# Changing a nanobody against an archaeal EVE domain protein

The surface covered by the binder combined a helical stretch, several neighbouring strands and loops near both ends of the chain, with hydrophobic side chains lying among charged ones. It belonged to an EVE domain-containing protein from a Candidatus Bathyarchaeota archaeon. All structures and outcomes here were computed, and no binding was measured.

Target sequence: MTSSSPPKNYVLRIVKEEWCQRVFSTKRYFPGVPRRWNPGDMIFLVHKVGKADSLIGYGVIEEFVEKEELPEDERRVCEEMGWRGVIVFNELYKIDPPVPVKDTILSAVEARGKYLHGYPLTDEQVESILRTVKAKVSLKEAR

Starting nanobody sequence: QVQLQESGGGLVQPGGSLRLSCAASGTIFFAFSTGWYRQAPGKERELVASITLLGRAKYAESVEGRFTISRDNVKNTLYLQMNSLKPEDTAMYYCRDRRYGSWGQGTQVTVSS

Folding the sequences together gives this model.
């Protein structure tokens, strides 16, 4: 595989708790945002826990499957929900318990709620976040 | 973009040992699983050993019990301890950047009497 650009890093929000369960049990996330999702891109997953946006996991993209390539039942759900397809993670790690975004360097950018969705991260920001997470909690590999 | 440099190869007699190192420059190498691959002349590259961020290792059947993969996430370095080497282990050994899928120059391991 030839890469035309360096891998990127993003935050993606998960709104419903049942979708959080699905992501970790399947290693699949259905994005609605119009973006190119490339192999090697890294995703931090955020879910609102109580009143605080919190990091619940991170993973690396193995592939993005367009909704037109999905089984009919999944394609129909994507059409109904406004999802473009599915991100398949090569690796996915659960952050448990969740770490509030405000406890990381992301507190300085004041991105909250919908503004965190699709938010780009530099490699330096990723490194800082992972150090904070590792100091506070354990990571669990999704299988 | 991560840069990988393998080292520690050489010529060794059957039954001998070598320790390979892969130094990585790049801030997120330590965030992912990684592994050692090898390629003998005329053959496809094969996975030799992999290790997750959390230290869980897996090995190709041909090397299990003889090779040990480990990682130092502070030094951003991957290791392969190779014991009880056999002529069949002769190959160029590579570590791999999982994000870019690129390969380094590798380090040659030659097991010969």
């Amino acid at each position: 595989m030839t890469s035309s650009s360096p891998p990127k890093n993003y935050v993606l929000r998960i709104v419903k708790e049942e979708w959080c369960q699905r992501v970790f049990s399947t290693k699949r996330y259905f994005p609605g945002v119009p973006r190119r999702w490339n192999p090697g891109d890294m995703i931090f997953l955020v879910h609102k826990v109580g009143k605080a946006d919190s990091l619940i996991g991170y993973g690396v993209i193995e592939e993005f499957v367009e909704k037109e390539e999905l089984p009919e039942d999944e394609r129909r759900v994507c059409e109904e929900m406004g999802w473009r397809g599915v991100i398949v993670f090569n690796e996915l790690y659960k952050i448990d318990p969740p770490v509030p975004v405000k406890d990381t360097i992301l507190s300085a950018v004041e991105a909250r709620g919908k503004y965190l969705h699709g938010y780009p991260l530099t490699d330096e920001q990723v490194e800082s976040i992972l150090r904070t997470v590792k100091a506070k909690v354990s990571l669990k590999e999704a299988r | 973009q991560v840069q990988l440099q393998e080292s520690g190869g050489g010529l060794v007699q059957p039954g001998g040992s070598l320790r390979l190192s892969c130094a990585a420059s790049g801030t997120i190498f330590f965030a992912f699983s990684t592994g050692w691959y090898r390629q003998a002349p005329g053959k496809e590259r094969e996975l030799v050993a992999s290790i997750t961020l959390l230290g869980r290792a897996k090995y190709a059947e041909s090397v299990e019990g003889r090779f040990t993969i480990s990682r130092d996430n502070v030094k951003n370095t991957l290791y392969l301890q190779m014991n009880s080497l056999k002529p069949e282990d002769t190959a160029m050994y590579y570590c791999r950047d999982r994000r870019y899928g690129s390969w380094g120059q590798g380090t040659q391991v030659t097991v010969s009497s």

Residues are numbered sequentially along each chain, without an antibody numbering scheme. The nanobody met the target through its binding loops, CDR1, CDR2 and CDR3. Each variant was made from the best design so far and compared with it.

## I28L and L53A

In the starting binder, I28 of CDR1 rested against the target's D123 and V126, while L53 of CDR2 lay against the target's Y93. The predicted grip of the I28L and L53A variant tightened greatly, and it became the best design so far.

L28 extended its reach to the target's E127. A53 stayed against Y93 and added a hydrogen bond to it through the backbone. The binder's T52 gained a hydrogen bond to the target's E141, although its R98 lost a salt bridge to the target's E91. A smaller side chain at 53 may have let CDR2 settle closer, but neither change was tested alone.

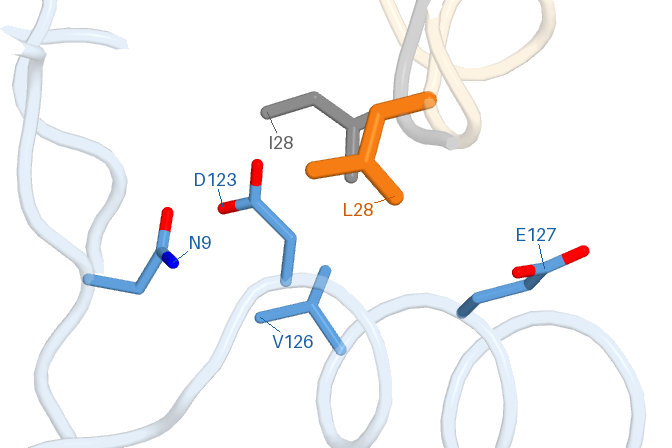
I28L beside the target's D123, V126 and E127, with the old side chain gray, the new one orange and the target's residues blue. Dashes in these pictures mark polar contacts in a single prediction; the text follows the consensus of the predictions, so the two can differ.

## R99K

The binder's R99, in CDR3, hydrogen-bonded to the target's N9 and P7 backbone, packed against P7 and formed a salt bridge with D123. With the best design so far as the baseline, R99K lowered predicted affinity, and it was set aside.

K99 kept the bond to N9 and found the target's G40 backbone, but let go of P7 and D123. Arginine's broad tip can engage more partners at once than lysine's, which may have mattered with the surrounding binder residues as they then stood.

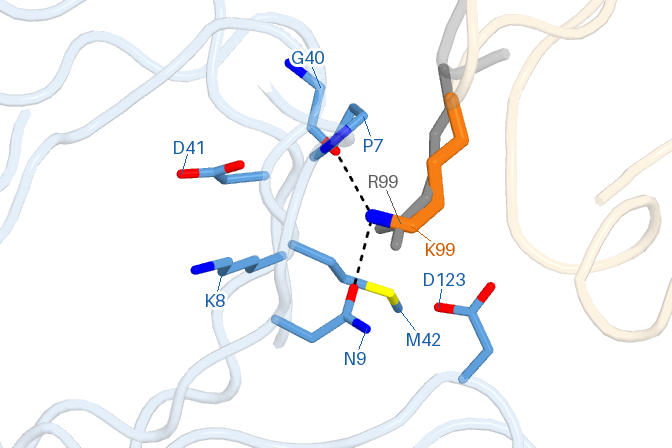
R99K with the target's P7, N9, G40 and D123.

## F30W

The binder's F30, in CDR1, lay against E127 and L130 on the target's helical stretch. F30W was predicted to be roughly affinity-neutral and was not carried forward.

The larger ring kept L130 and reached R131 and K134, but gave up E127. The binder's R99 also lost its bond to the target's P7 backbone. The site apparently had room for tryptophan, with gains and losses in balance.

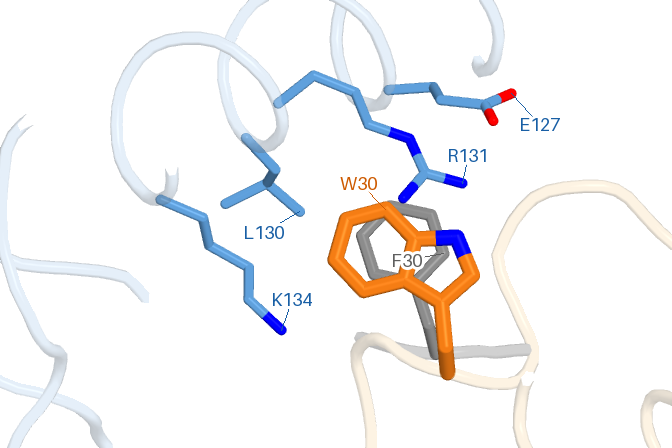
F30W with the target's E127, L130, R131 and K134.

## T27K and R99K

The binder's T27, in CDR1, only grazed the target's D123 and E127, while R99 held P7, N9 and D123. The modelled grip of the T27K and R99K variant loosened, so it was dropped.

K27 packed against E127 without forming a salt bridge. K99 bonded to the target's N9 and G40 backbone, touched M42 and this time kept the bridge to D123. Elsewhere, the binder's R98 regained its bridge to E91, but F30 came away from E127 and L130, and T52 lost its hydrogen bond to E141. Those distant losses may have outweighed the local gains.

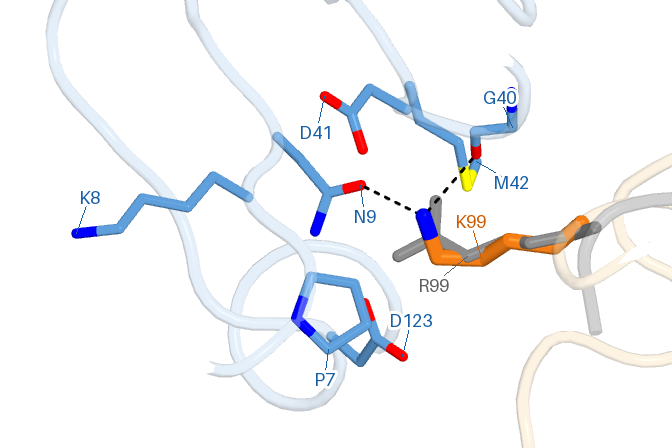
R99K with the target's N9, G40, M42 and D123.

## R56N

The binder's R56, in CDR2, packed against the target's E141 and formed a salt bridge with it. R56N kept predicted affinity near the baseline and was not adopted.

N56 still lay against E141, now with a hydrogen bond, and the binder's R98 gained a bond to the target's N90 backbone. A neutral amide seemed to serve as well as a positive charge, perhaps because the target's own R143 was nearby.

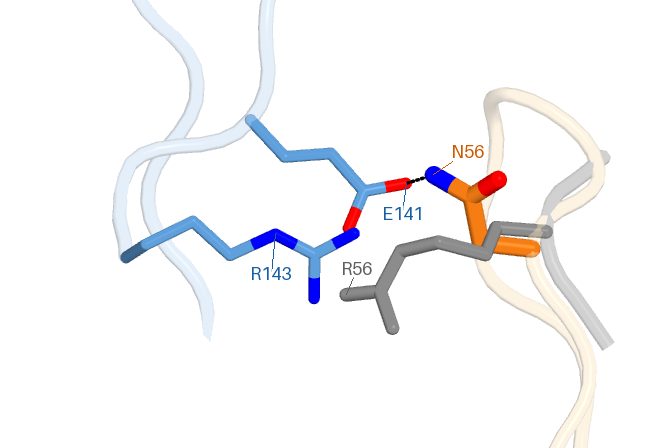
R56N with the target's E141 and R143.

## F30Y, F32W, T52G and A53L

In CDR1, the binder's F30 touched the target's E127 and L130, and F32 touched M42 and V60. In CDR2, T52 bonded to the target's E141 and A53 to Y93. Together, F30Y, F32W, T52G and A53L were predicted to reduce affinity sharply, and the variant was discarded.

The binder could not be placed with confidence, so there were no new contacts to read. Added bulk at 32 and 53 or the loss of the threonine hydroxyl could have contributed, but their effects could not be separated.

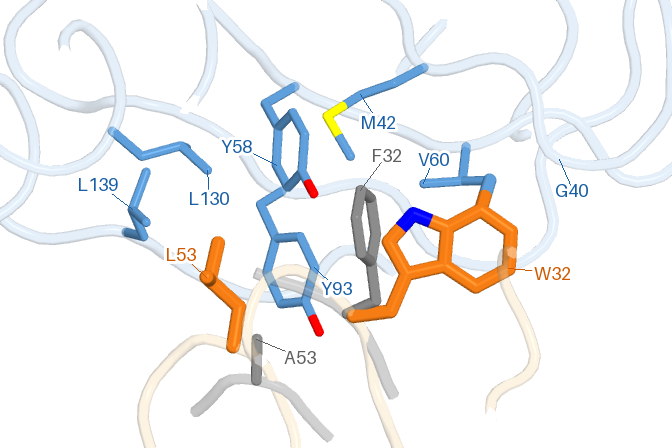
A53L and F32W with the target's M42, Y58, V60 and Y93.

## L28R and S33R

The binder's L28 lay against the target's D123, V126 and E127, and S33 hydrogen-bonded to E91 through both backbone and side chain. The predicted grip of the L28R and S33R variant loosened greatly, and it was not kept.

No reliable binding arrangement emerged. Although both arginines were introduced near acidic residues, opposite charges help only when the side chains fit. Arginine may have been too long for the close pairing that serine made with E91.

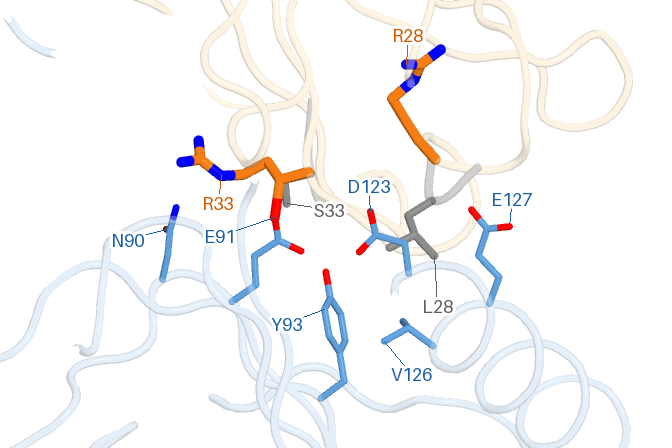
S33R and L28R with the target's E91, D123, V126 and E127.

## L28G, F30Y, F32Y and R98M

The binder's L28 and F30 rested on the target's helical stretch, F32 lay on M42 and V60, and R98 in CDR3 only brushed N90 and E91. L28G, F30Y, F32Y and R98M together left predicted affinity at about the baseline, and none was adopted from this variant.

G28 bonded to the target's E127 through its backbone. Y30 also bonded to E127 while staying on L130. Y32 made only faint contact, and M98 had no lasting partner. The binder's A31 gained packing against the target's Y58 and L130, while R99 lost its bonds to P7 and D123. The new CDR1 contacts may have offset the losses, and leucine at 28 was evidently dispensable in this combination.

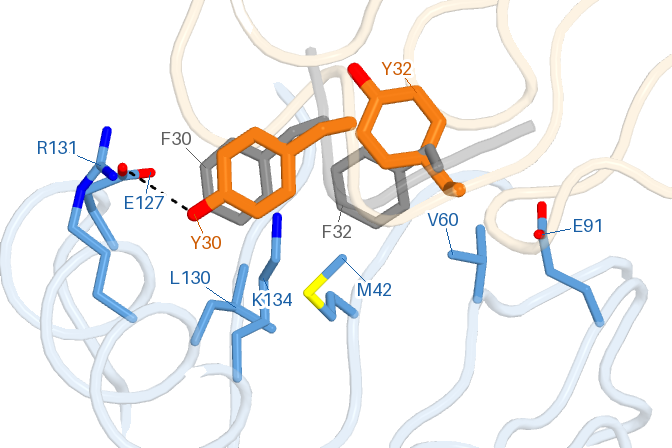
F30Y and F32Y with the target's M42, V60, E127 and L130.

## T27K, R56N, R98N and R99K

The binder's T27 made slight contact with the target's D123 and E127, as R98 did with N90 and E91. R56 paired with E141, and R99 with P7, N9 and D123. The T27K, R56N, R98N and R99K variant was predicted to enhance affinity greatly and became the best design so far.

K27 now lay along the target's D123, E124 and E127, forming a salt bridge with E124. N56 bonded to E141, N98 to N90 and E91, and K99 to N9 and the backbone of K8 and G40.

T27K with R99K had fared worse earlier, and R56N alone had made little difference. The short amide of N98 may have seated CDR3 in a way that suited both lysines. R98N was never tested alone, however, so the gain belonged to the combination.

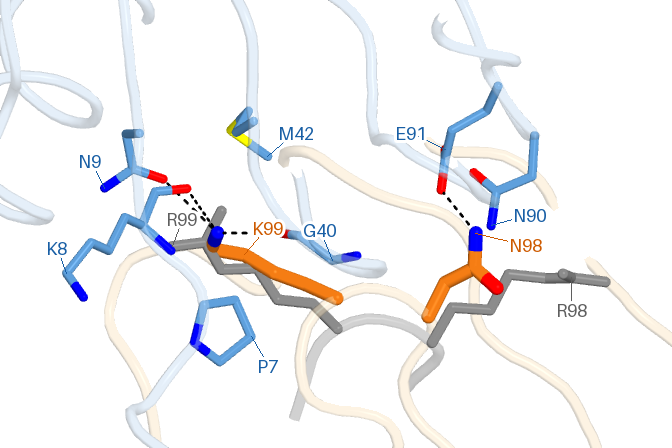
R99K and R98N with the target's K8, N9, G40, N90 and E91.

## F32Y

By now, the binder's F32 only skimmed the target's M42, V60 and E91. The computed grip of the F32Y variant tightened, making it the best design so far.

Y32 touched the same residues just as lightly, and the binder's K99 gained packing against M42. The added hydroxyl had no evident partner on the target, so the contacts did not readily explain the improvement.

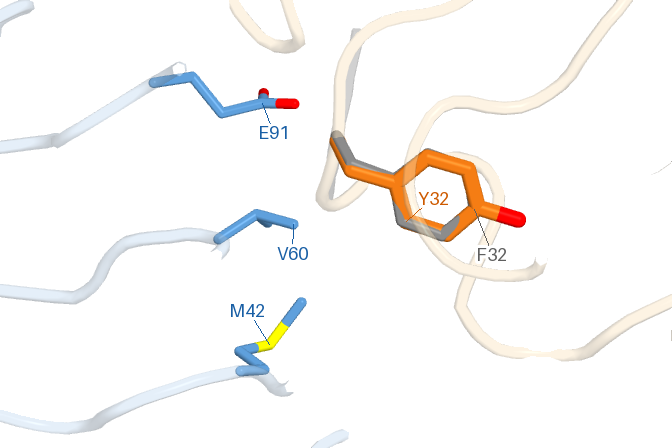
F32Y with the target's M42, V60 and E91.

## A53L and K99Y

The binder's A53 packed against the target's Y93 and bonded to it through the backbone. K99 bonded to K8, N9 and G40 and lay against M42. Relative to the best design so far, A53L with K99Y lowered predicted affinity steeply, and both were left behind.

The binder's position became uncertain. A rigid ring probably could not reproduce lysine's bonds to backbone carbonyls. Leucine may also have crowded Y93, though the starting design had accommodated it.

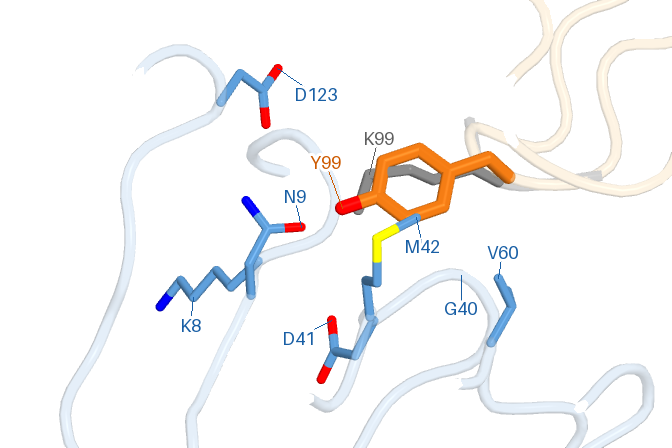
K99Y, with the variant laid onto the earlier design's pose, beside the target's K8, N9, G40 and M42.

## K27T, F30W, Y32F and T34M

The binder's K27 bridged to the target's E124, and F30 now spanned E127, L130, R131 and K134. Y32 lightly touched M42, V60 and E91, while T34 had no regular contact. K27T, F30W, Y32F and T34M were together predicted to reduce affinity strongly and were not retained.

Neither T27 nor M34 held the target, and W30 kept only L130 and K134. F32 packed more widely, reaching Y58 and L130, but the binder's L28 slid from D123 and V126 toward L130. A weaker hold on the acidic end of the helix was a plausible cause, for which extra packing at 32 did not compensate.

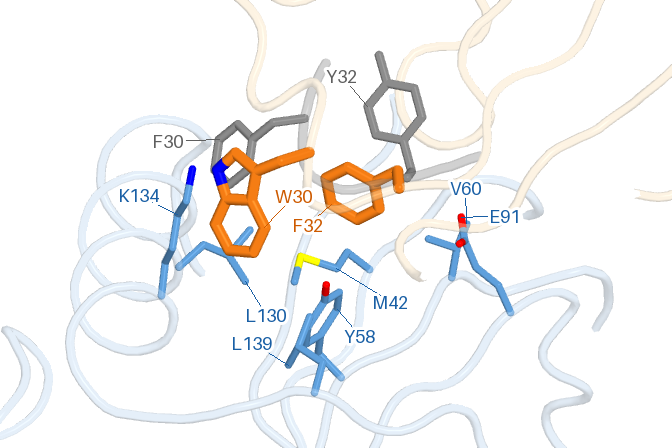
F30W and Y32F with the target's M42, Y58, V60, L130 and K134.

## L28I, Y32F, T52V and N98I

The binder's L28 rested on the target's D123, V126 and E127, and Y32 grazed M42, V60 and E91. T52 touched Y93 and bonded to E141, while N98 bonded to N90 and E91. The predicted grip of the L28I, Y32F, T52V and N98I variant loosened drastically, and it was dropped.

No dependable model of the complex resulted. Valine and isoleucine cannot make the side-chain hydrogen bonds of threonine and asparagine, so the target's polar groups may have gone unpaired. The variant also reversed changes from earlier improvements at 28 and 32.

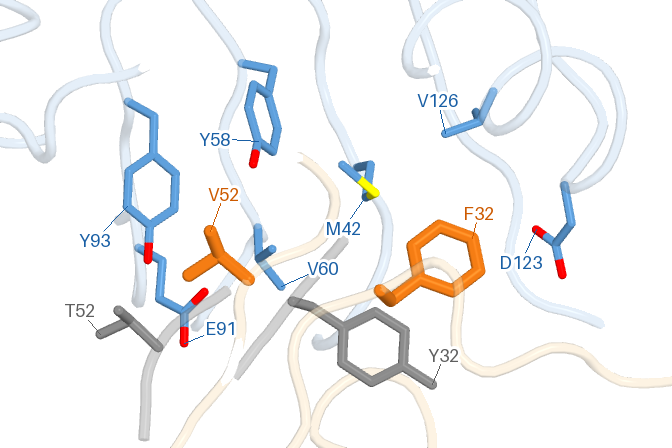
Y32F and T52V with the target's M42, V60, E91 and Y93.

## L28Q and N56W

The binder's L28 packed against the target's D123, V126 and E127, and N56 hydrogen-bonded to E141. L28Q with N56W took predicted affinity far below the baseline, and the pair was discarded.

Where the binder sat was left in doubt. Glutamine may have suited V126 poorly, or tryptophan may have been too bulky beside E141, where flexible arginine and compact asparagine had both fitted.

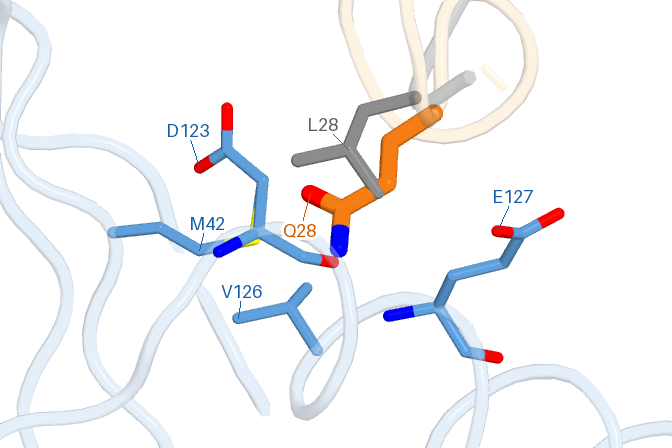
L28Q, with the variant laid onto the earlier design's pose, beside the target's D123, V126 and E127.

## L28P and T52K

The binder's L28 lay on the target's helical stretch, and T52 touched Y93 while bonding to E141. The L28P and T52K variant was predicted to be strongly affinity-reducing and was set aside.

It had no trustworthy placement on the target. Proline restricts the backbone and may have distorted CDR1. Lysine, despite a charge complementary to E141, may have been too long for threonine's place.

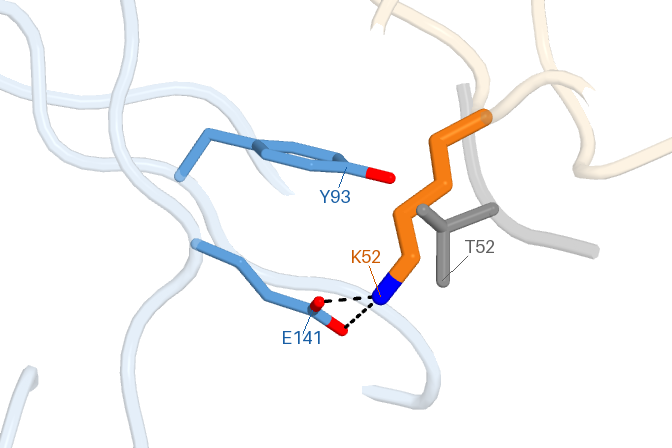
T52K with the target's Y93 and E141.

## F30I

The binder's F30 stretched across the target's E127, L130, R131 and K134. The modelled grip of the F30I variant loosened greatly, so phenylalanine stayed.

I30 retained only a faint touch on K134. The binder's K99 gained a salt bridge to the target's D123, and T52 lost contact with Y93. Since tryptophan and tyrosine had each been tolerated at 30 in an earlier variant, the site probably needed the reach and flat face of an aromatic ring.

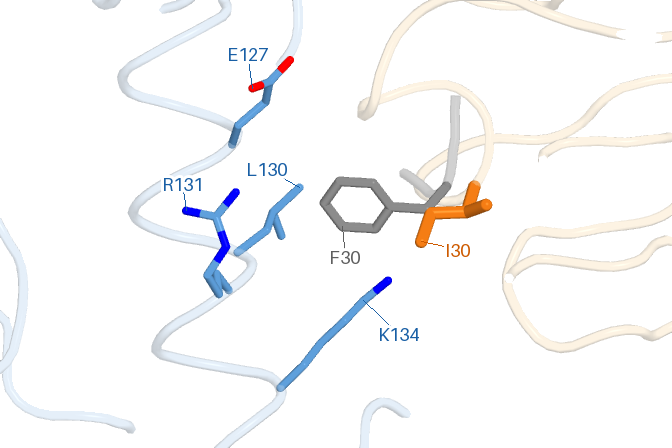
F30I with the target's E127, L130, R131 and K134.

## The resulting design

The best design overall was the F32Y variant, which carried T27K, I28L, F32Y, L53A, R56N, R98N and R99K relative to the start. Its interface was modelled with confidence, and its predicted affinity was far higher than the starting nanobody's.

Its sequence: QVQLQESGGGLVQPGGSLRLSCAASGKLFFAYSTGWYRQAPGKERELVASITALGNAKYAESVEGRFTISRDNVKNTLYLQMNSLKPEDTAMYYCRDNKYGSWGQGTQVTVSS

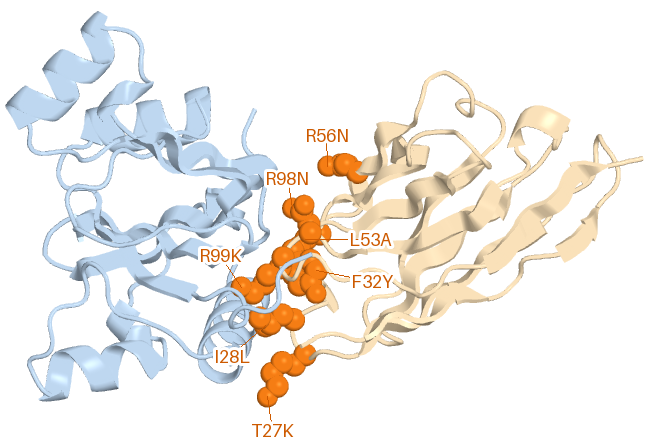
The whole complex, with the target pale blue, the binder pale orange and the side chains that differ from the start as orange spheres.

## What this target wants from a binder

Along the target's helical stretch, the predictions favored an aromatic ring at binder position 30, across L130 and its neighbours. This was the clearest single requirement. The best design added leucine at 28 against V126 and lysine at 27 paired with E124.

On the strands and the loop around E141, the predictions favored compact side chains and hydrogen bonds. The binder's A31 backbone met the target's Y58, S33 met E91, A53 met Y93, and T52 and N56 met E141, with L54 packing alongside. Tyrosine was preferred to phenylalanine at 32, for unclear reasons.

In CDR3, the favored pair was asparagine at 98, facing the target's N90 and E91, and lysine at 99, facing K8, N9 and G40. The binder's Y100 lay beside them against P7. Lysine at 99 appeared in an improvement only together with the changes at 27, 56 and 98.

The predictions argued against isoleucine at 30. Less certainly, because these changes came in groups, they argued against arginine, glutamine or proline at 28, bulkier side chains at 33 and 53, large rings at 56 and 99, replacing T52, and isoleucine at 98. A complementary charge appeared to be no substitute for a side chain of suitable length and shape.